Engineer: The target is glutathione S-transferase GstB from Gammaproteobacteria: MKLYTIVGSPNSRKVLAVIDHIGLDVEVEYLDLAAGDTQQPGYMALNPNAMVPTLVDGDLTLWESNAIIQYIADKAGADELYPKDLAQRADIARWQCW

The starting nanobody, numbered sequentially rather than by an antibody scheme, is: QVQLQESGGGLVQAGGSLRLSCTTSGLGSGLLNMSWFRQAPGEEREFVGAIFWRAGKADYADSVKGRFTISRDNAKNTFYLQMNSLKTEDTAVYYCAALVLDPDNPYLMRRYWGQGTQVTVSS

The predicted pose of the binder on its target:
Amino acid sequence: MKLYTIVGSPNSRKVLAVIDHIGLDVEVEYLDLAAGDTQQPGYMALNPNAMVPTLVDGDLTLWESNAIIQYIADKAGADELYPKDLAQRADIARWQCW
Amino acid sequence: QVQLQESGGGLVQAGGSLRLSCTTSGLGSGLLNMSWFRQAPGEEREFVGAIFWRAGKADYADSVKGRFTISRDNAKNTFYLQMNSLKTEDTAVYYCAALVLDPDNPYLMRRYWGQGTQVTVSS
């Protein structure tokens, strides 16, 4: 499982915070936005939206921070995260509706 | 069922040309791009180039830019890699790949791979 991100991205920080909270082992690759790394054809072929964060898990690719958070929470089975963070999850779901 | 089949690989002398084909079926309306990758023995799979399906625009890795050209024939469901000015460094197994958007999740994409075709460039 591999996460593509940039330093200082608020959306990527949410994903990294959830990964750290649940203790998930994810390889993180930092891209250089100023060097145009998300505009390189190899990255565009991976995610045509040229966005970060992007999660790759085998043949699956997910993008959008809230979708990634839901996927890794479900995959990890983080039950303690669910019951205690209901208000936080409501905020995340509100972002998905926008 | 998505199916990708490469053909056209073989042995060619350095400076020569070769054309690879990828015949496709089952891709549907969710196709985002078609791409070529290659893998030499003991190396990681390397991006070669892609055609972005709706735009019809192709783009390439720097190592092959100007030498390789991607094209398609929609009537035959076939996607091509024309390789010119071949070098011994181009020796690899070449794979075609399709990136397909999930019909129910707009943030989820799946990659499908062909079986690969060997290209050998001799000096």

Analyst: Every structure and binding outcome here is computed, not measured.

Engineer: Would L31→F + N33→V help or hurt the nanobody's binding?

Analyst: It is predicted to help, so this mutant becomes the current lead. In CDR1, N33 hydrogen-bonds to the target's A45 backbone, whereas V33 rests against A45 and P48. A nonpolar side chain plausibly suits that patch. Position 31 makes no lasting contact either way, though its contribution cannot be separated.

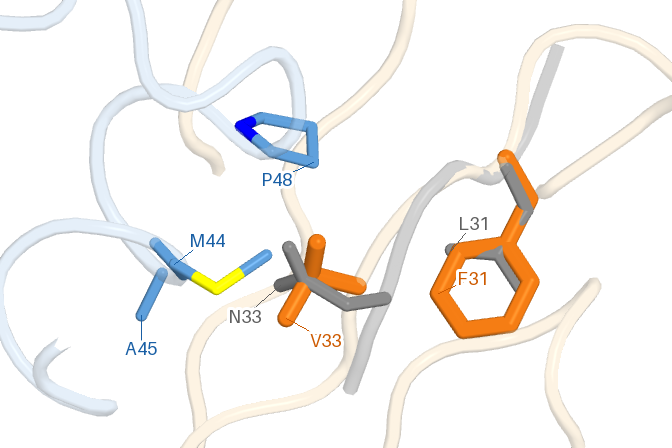
N33→V and L31→F with target M44, A45 and P48; old side chains are gray, new ones orange and target residues blue. Dashes in these pictures mark polar contacts in a single prediction; the discussion ignores those that don't recur across predictions.

Engineer: Should we expect G30→N + L32→Q + V100→L + M109→F to weaken binding?

Analyst: No, better binding is expected, and all four changes carry forward. In CDR3, F109 keeps methionine's contacts with target N47, P48 and T61, including a backbone hydrogen bond to T61, and adds W63. That aromatic contact may explain the gain, but no change is isolated. Binder Q32 only grazes P48, F52 loses target A45, and positions 30 and 100 stay off the interface.

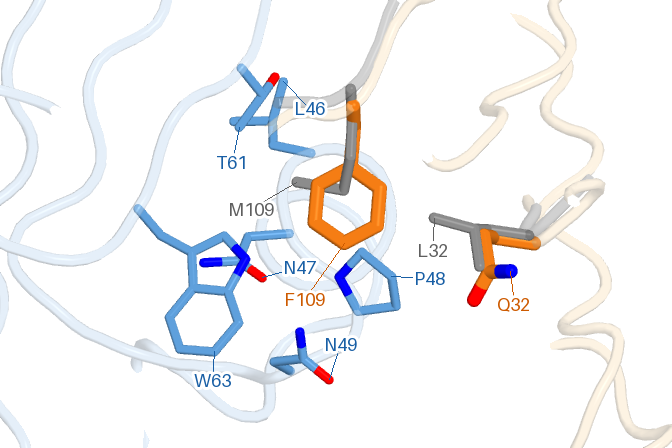
M109→F and L32→Q with target N47, P48, T61 and W63.

Engineer: Is F109→L + R111→T an upgrade or a downgrade?

Analyst: A predicted downgrade. L109 retains only target T61. Also in CDR3, T111 keeps the backbone bond to target D59 but loses arginine's packing there and its hydrogen bond to the A45 backbone. Both smaller side chains seem to lack reach, although binder F52 regains A45.

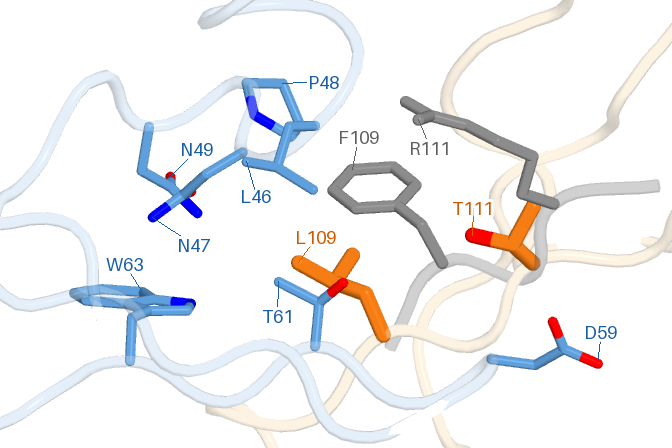
F109→L and R111→T with target P48, D59, T61 and W63.

Engineer: Does S35→A + Y107→F improve, impair or maintain binding?

Analyst: It is predicted to maintain it, so the current lead stays. Like tyrosine, F107 in CDR3 lies against target W63, E64 and A67 and bonds to W63's backbone, suggesting the hydroxyl is dispensable. CDR1 position 35 just brushes A45 either way.

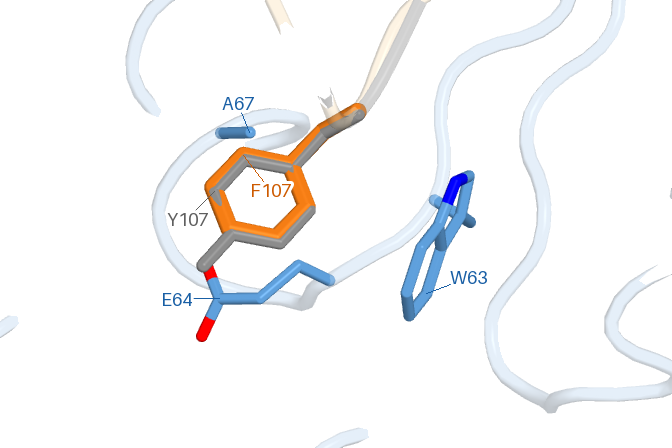
Y107→F with target W63, E64 and A67.

Engineer: Does the D59→Y + R111→V mutant bind more tightly or more loosely?

Analyst: Far more loosely, in the prediction, with no reliable complex. The binder's D59, in CDR2, normally touches target P41, while R111 engages the target's own D59 and A45. Valine cannot form arginine's side-chain hydrogen bonds, but the bulky tyrosine could also be responsible.

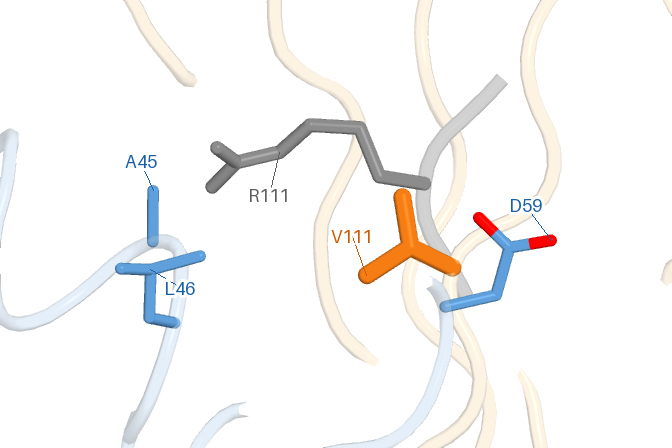
R111→V with target A45, L46 and D59.

Engineer: How does D59→E + R110→F compare with the current lead?

Analyst: Its modelled binding is weaker. Binder E59 still meets P41, and F110 in CDR3 keeps target L60 while adding K84. Binder D102 newly hydrogen-bonds to target Q88, and N105 and L108 reach A87. These additions don't explain the decline.

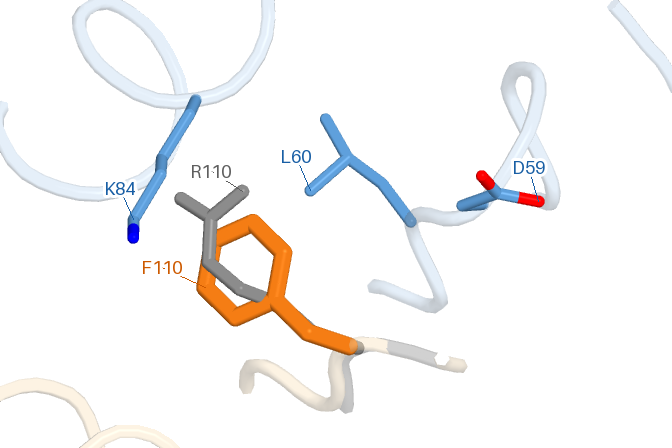
R110→F with target D59, L60 and K84, the old binder overlaid on the new pose.

Engineer: Would L99→R + F109→V strengthen or weaken the nanobody's hold on the target?

Analyst: It is predicted to weaken it greatly, and the binder cannot be placed reliably. L99 in CDR3 and F109 both cover target P48 in the current lead. Adding a charge and removing a ring probably spoils that nonpolar cluster.

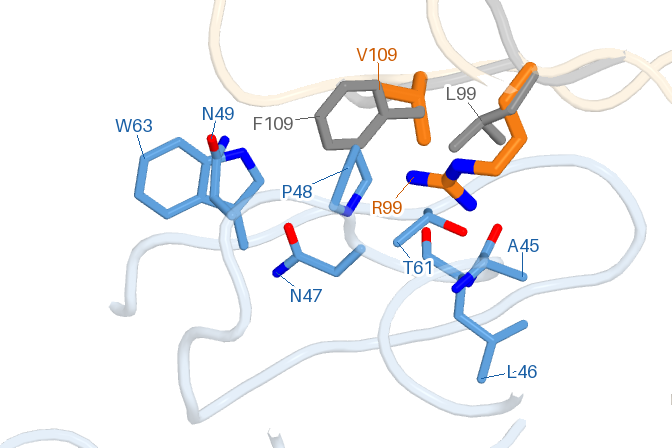
F109→V and L99→R with target N47, P48 and W63, the mutant overlaid on the earlier pose.

Engineer: Should we expect D59→S + F109→I to weaken binding?

Analyst: Yes, far weaker binding is expected, with no trustworthy arrangement. Isoleucine may not span target P48 to W63 as phenylalanine does, while serine shortens and neutralizes the side chain beside target P41.

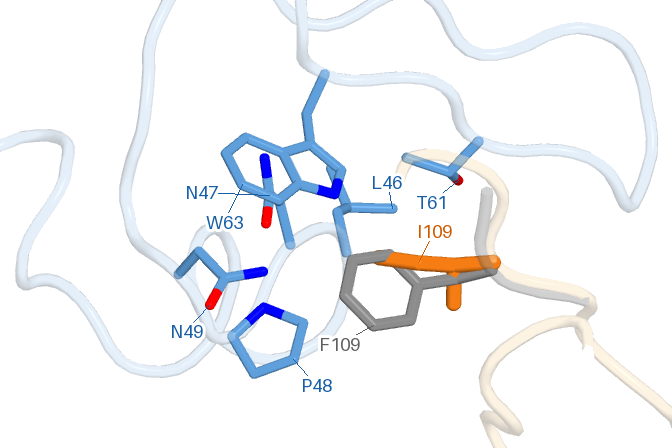
F109→I with target N47, P48, T61 and W63.

Engineer: Is P106→M + L108→Q an upgrade or a downgrade?

Analyst: A large predicted downgrade. In CDR3, position 106 still skims target W63, and 108 still sits against L60 and L62. A polar amide probably suits those leucines poorly, though losing proline could also alter the loop.

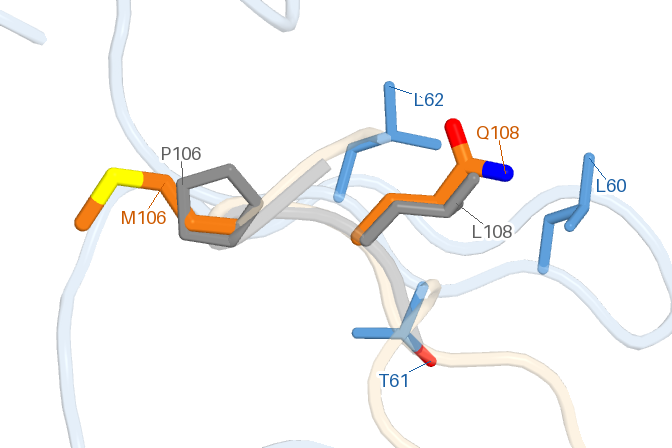
L108→Q and P106→M with target L60, T61 and L62.

Engineer: Does Y107→M + R111→K improve, impair or maintain binding?

Analyst: The prediction is severe impairment. M107 keeps tyrosine's partners but offers target W63 no flat ring. K111 preserves the charge and the contacts with target D59, yet loses the hydrogen bond to A45. Either difference could matter.

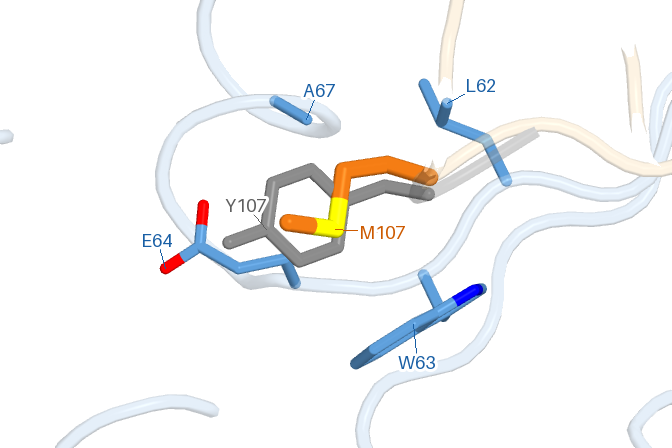
Y107→M with target W63, E64 and A67.

Engineer: Does F52→G + L99→I bind more tightly or more loosely?

Analyst: Much more loosely, as modelled. Glycine removes CDR2's contact with target M44. I99 keeps P48 and adds A45, but binder V33 and R111 both lose A45. Binder Q32 settles against P48 and R111 forms a salt bridge with target D59, apparently without making up for those losses.

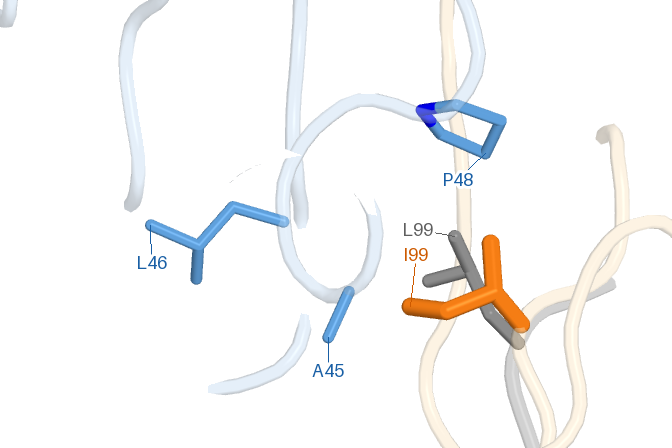
L99→I with target A45, L46 and P48.

Engineer: How does F109→D + R111→K compare with the current lead?

Analyst: Predicted binding is far weaker, and no dependable complex emerges. Aspartate would put a charge where a ring covers target P48 and W63, which is probably costly. Lysine also lacks arginine's broad hydrogen-bonding tip.

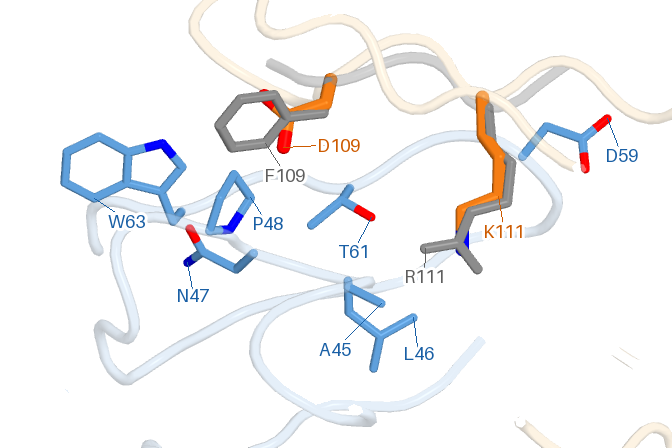
F109→D and R111→K with target A45, P48, D59 and W63, the mutant overlaid on the earlier pose.

Engineer: Would the D59→N + R111→K mutant be a better or a poorer binder?

Analyst: Far poorer, by prediction, with no clear binding geometry. Both changes look conservative, but K111 may again miss target A45, and binder position 59 loses its charge beside P41. Their effects cannot be separated.

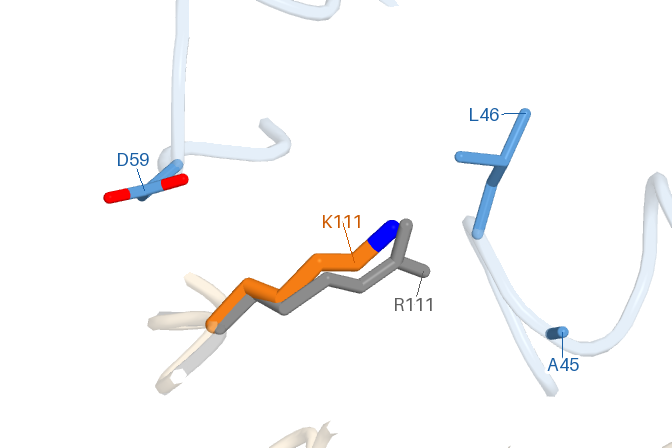
R111→K with target A45, L46 and D59, the mutant overlaid on the earlier pose.

Engineer: Should we expect V33→G + L108→F to weaken binding?

Analyst: Yes, a steep drop is expected, and the binder's placement is uncertain. Glycine removes the side chain covering target A45 and P48, while phenylalanine may crowd L60 and L62.

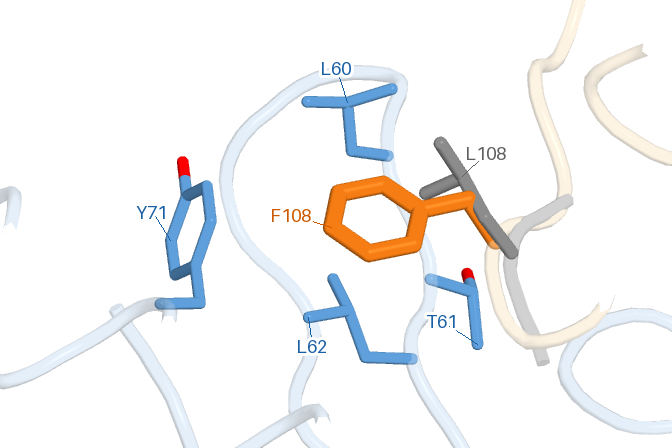
L108→F with target L60, L62 and Y71.

Engineer: Is Q32→L + L99→W + Y107→L + L108→T an upgrade or a downgrade?

Analyst: A major predicted downgrade, without a credible complex. L32 restores the starting residue. Tryptophan may overfill the space by target P48, L107 loses the ring beside W63, and T108 offers L60 and L62 less nonpolar surface.

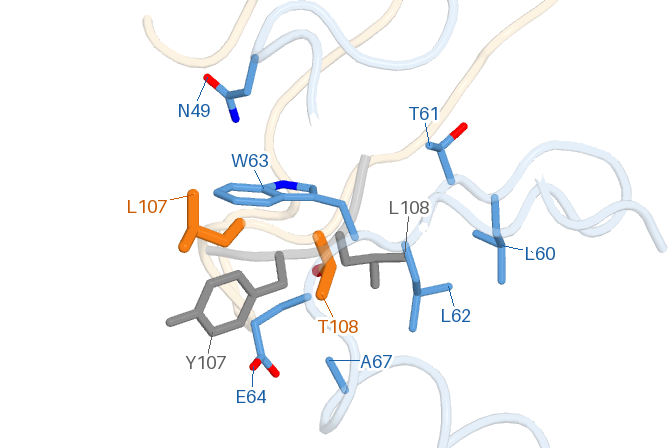
Y107→L and L108→T with target L60, L62 and W63, the mutant overlaid on the earlier pose.

Engineer: Does S35→P + Y107→I improve, impair or maintain binding?

Analyst: It is predicted to impair it greatly. P35 still brushes target A45 and I107 keeps tyrosine's partners, but binder R111 loses its bond to A45. The missing ring may matter, or proline may distort the strand around position 35.

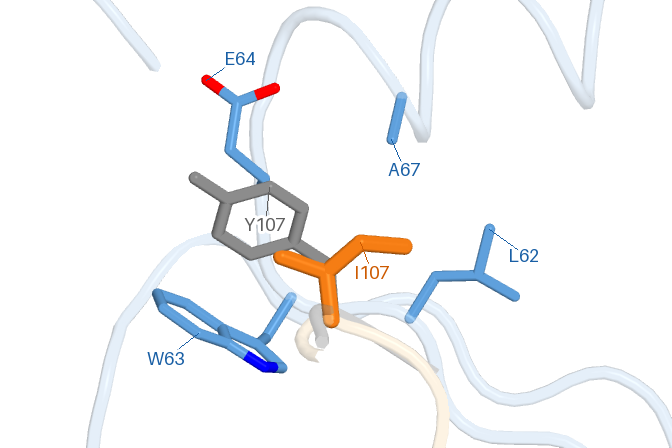
Y107→I with target W63, E64 and A67.

Engineer: Does F109→I + R110→V bind more tightly or more loosely?

Analyst: Far more loosely, by prediction. I109 holds target N47 and T61 but gives up P48 and W63, supporting a role for the ring. V110 still meets L60. Contacts with target A87 and Q88 reappear, evidently without compensating.

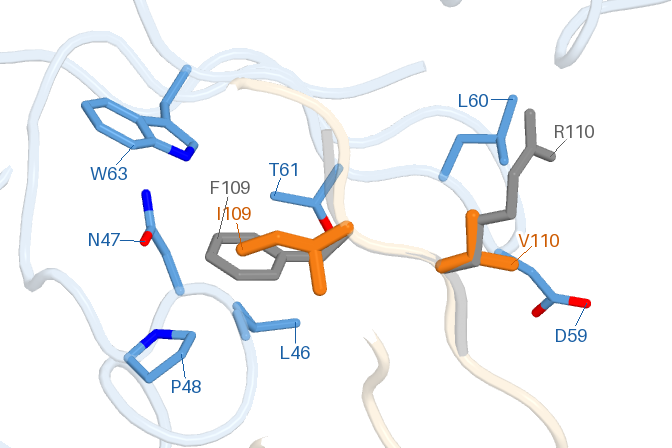
F109→I and R110→V with target P48, L60 and W63, the old binder overlaid on the new pose.

Engineer: How does S35→Y + D59→Q + F109→W + R111→N compare with the current lead?

Analyst: Modelled binding is much weaker, with no convincing placement. Y35 and W109 may be too bulky near target A45 and P48, N111 is shorter than arginine, and Q59 removes a charge beside P41. No single cause stands out.

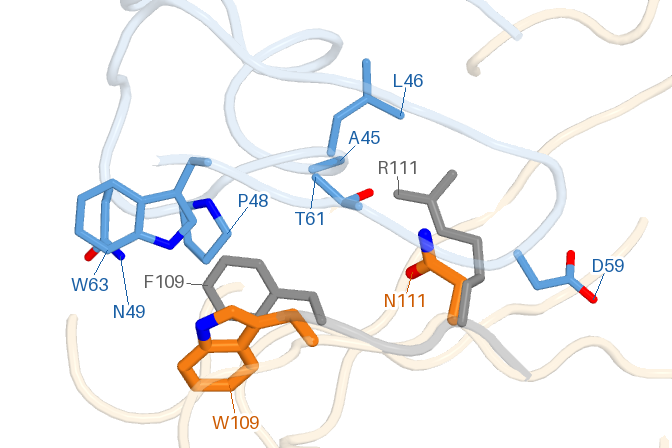
F109→W and R111→N with target A45, P48, D59 and W63, the mutant overlaid on the earlier pose.

Engineer: Would W53→I + P106→R help or hurt binding?

Analyst: It is predicted to help, so both changes join the current lead. Position 53 in CDR2 has no stable target contact before or after, and 106 only skims target W63 either way. The contacts don't explain this gain.

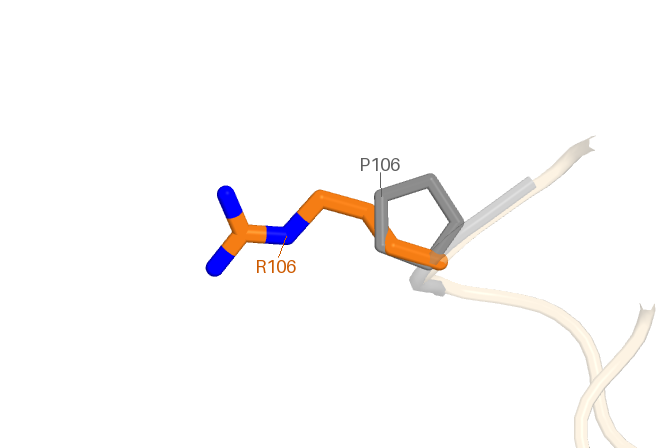
P106→R, with no target residue close enough to draw.

Engineer: Which design is best overall?

Analyst: This one, with a confidently modelled interface and predicted binding far better than the start. It carries G30→N + L31→F + L32→Q + N33→V + W53→I + V100→L + P106→R + M109→F.

Its sequence is: QVQLQESGGGLVQAGGSLRLSCTTSGLGSNFQVMSWFRQAPGEEREFVGAIFIRAGKADYADSVKGRFTISRDNAKNTFYLQMNSLKTEDTAVYYCAALLLDPDNRYLFRRYWGQGTQVTVSS

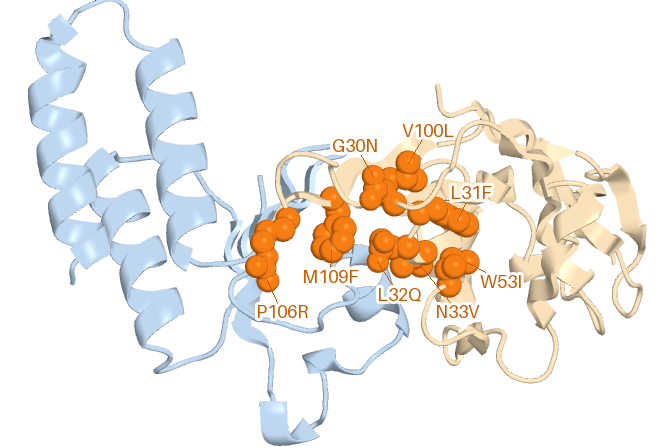
The final complex, with the target pale blue, the binder pale orange and changed side chains as orange spheres.

Engineer: What does this target want from a binder?

Analyst: The predictions favor a CDR3 whose backbone pairs with the target's strand edge: binder 107 with W63, 109 with T61, and 111 with D59. The preferred side chains are tyrosine or phenylalanine at 107, leucine at 108 against target L60 and L62, phenylalanine at 109 spanning P48 and W63, and arginine at 111 reaching the A45 backbone. Binder R110 rests on L60, and framework W113 hydrogen-bonds to target D59.

They also favor nonpolar cover for the target's P41 to P48 stretch, supplied by binder V33, F47, F52 and L99, with the binder's D59 retained beside P41.

Changes always come in combination, so individual preferences are inferences. On that basis, the predictions argue against glycine at binder 33 or 52, nonaromatic residues at 107, smaller or charged ones at 109, polar ones at 108, extra bulk at 99 or 108, and even lysine in place of R111.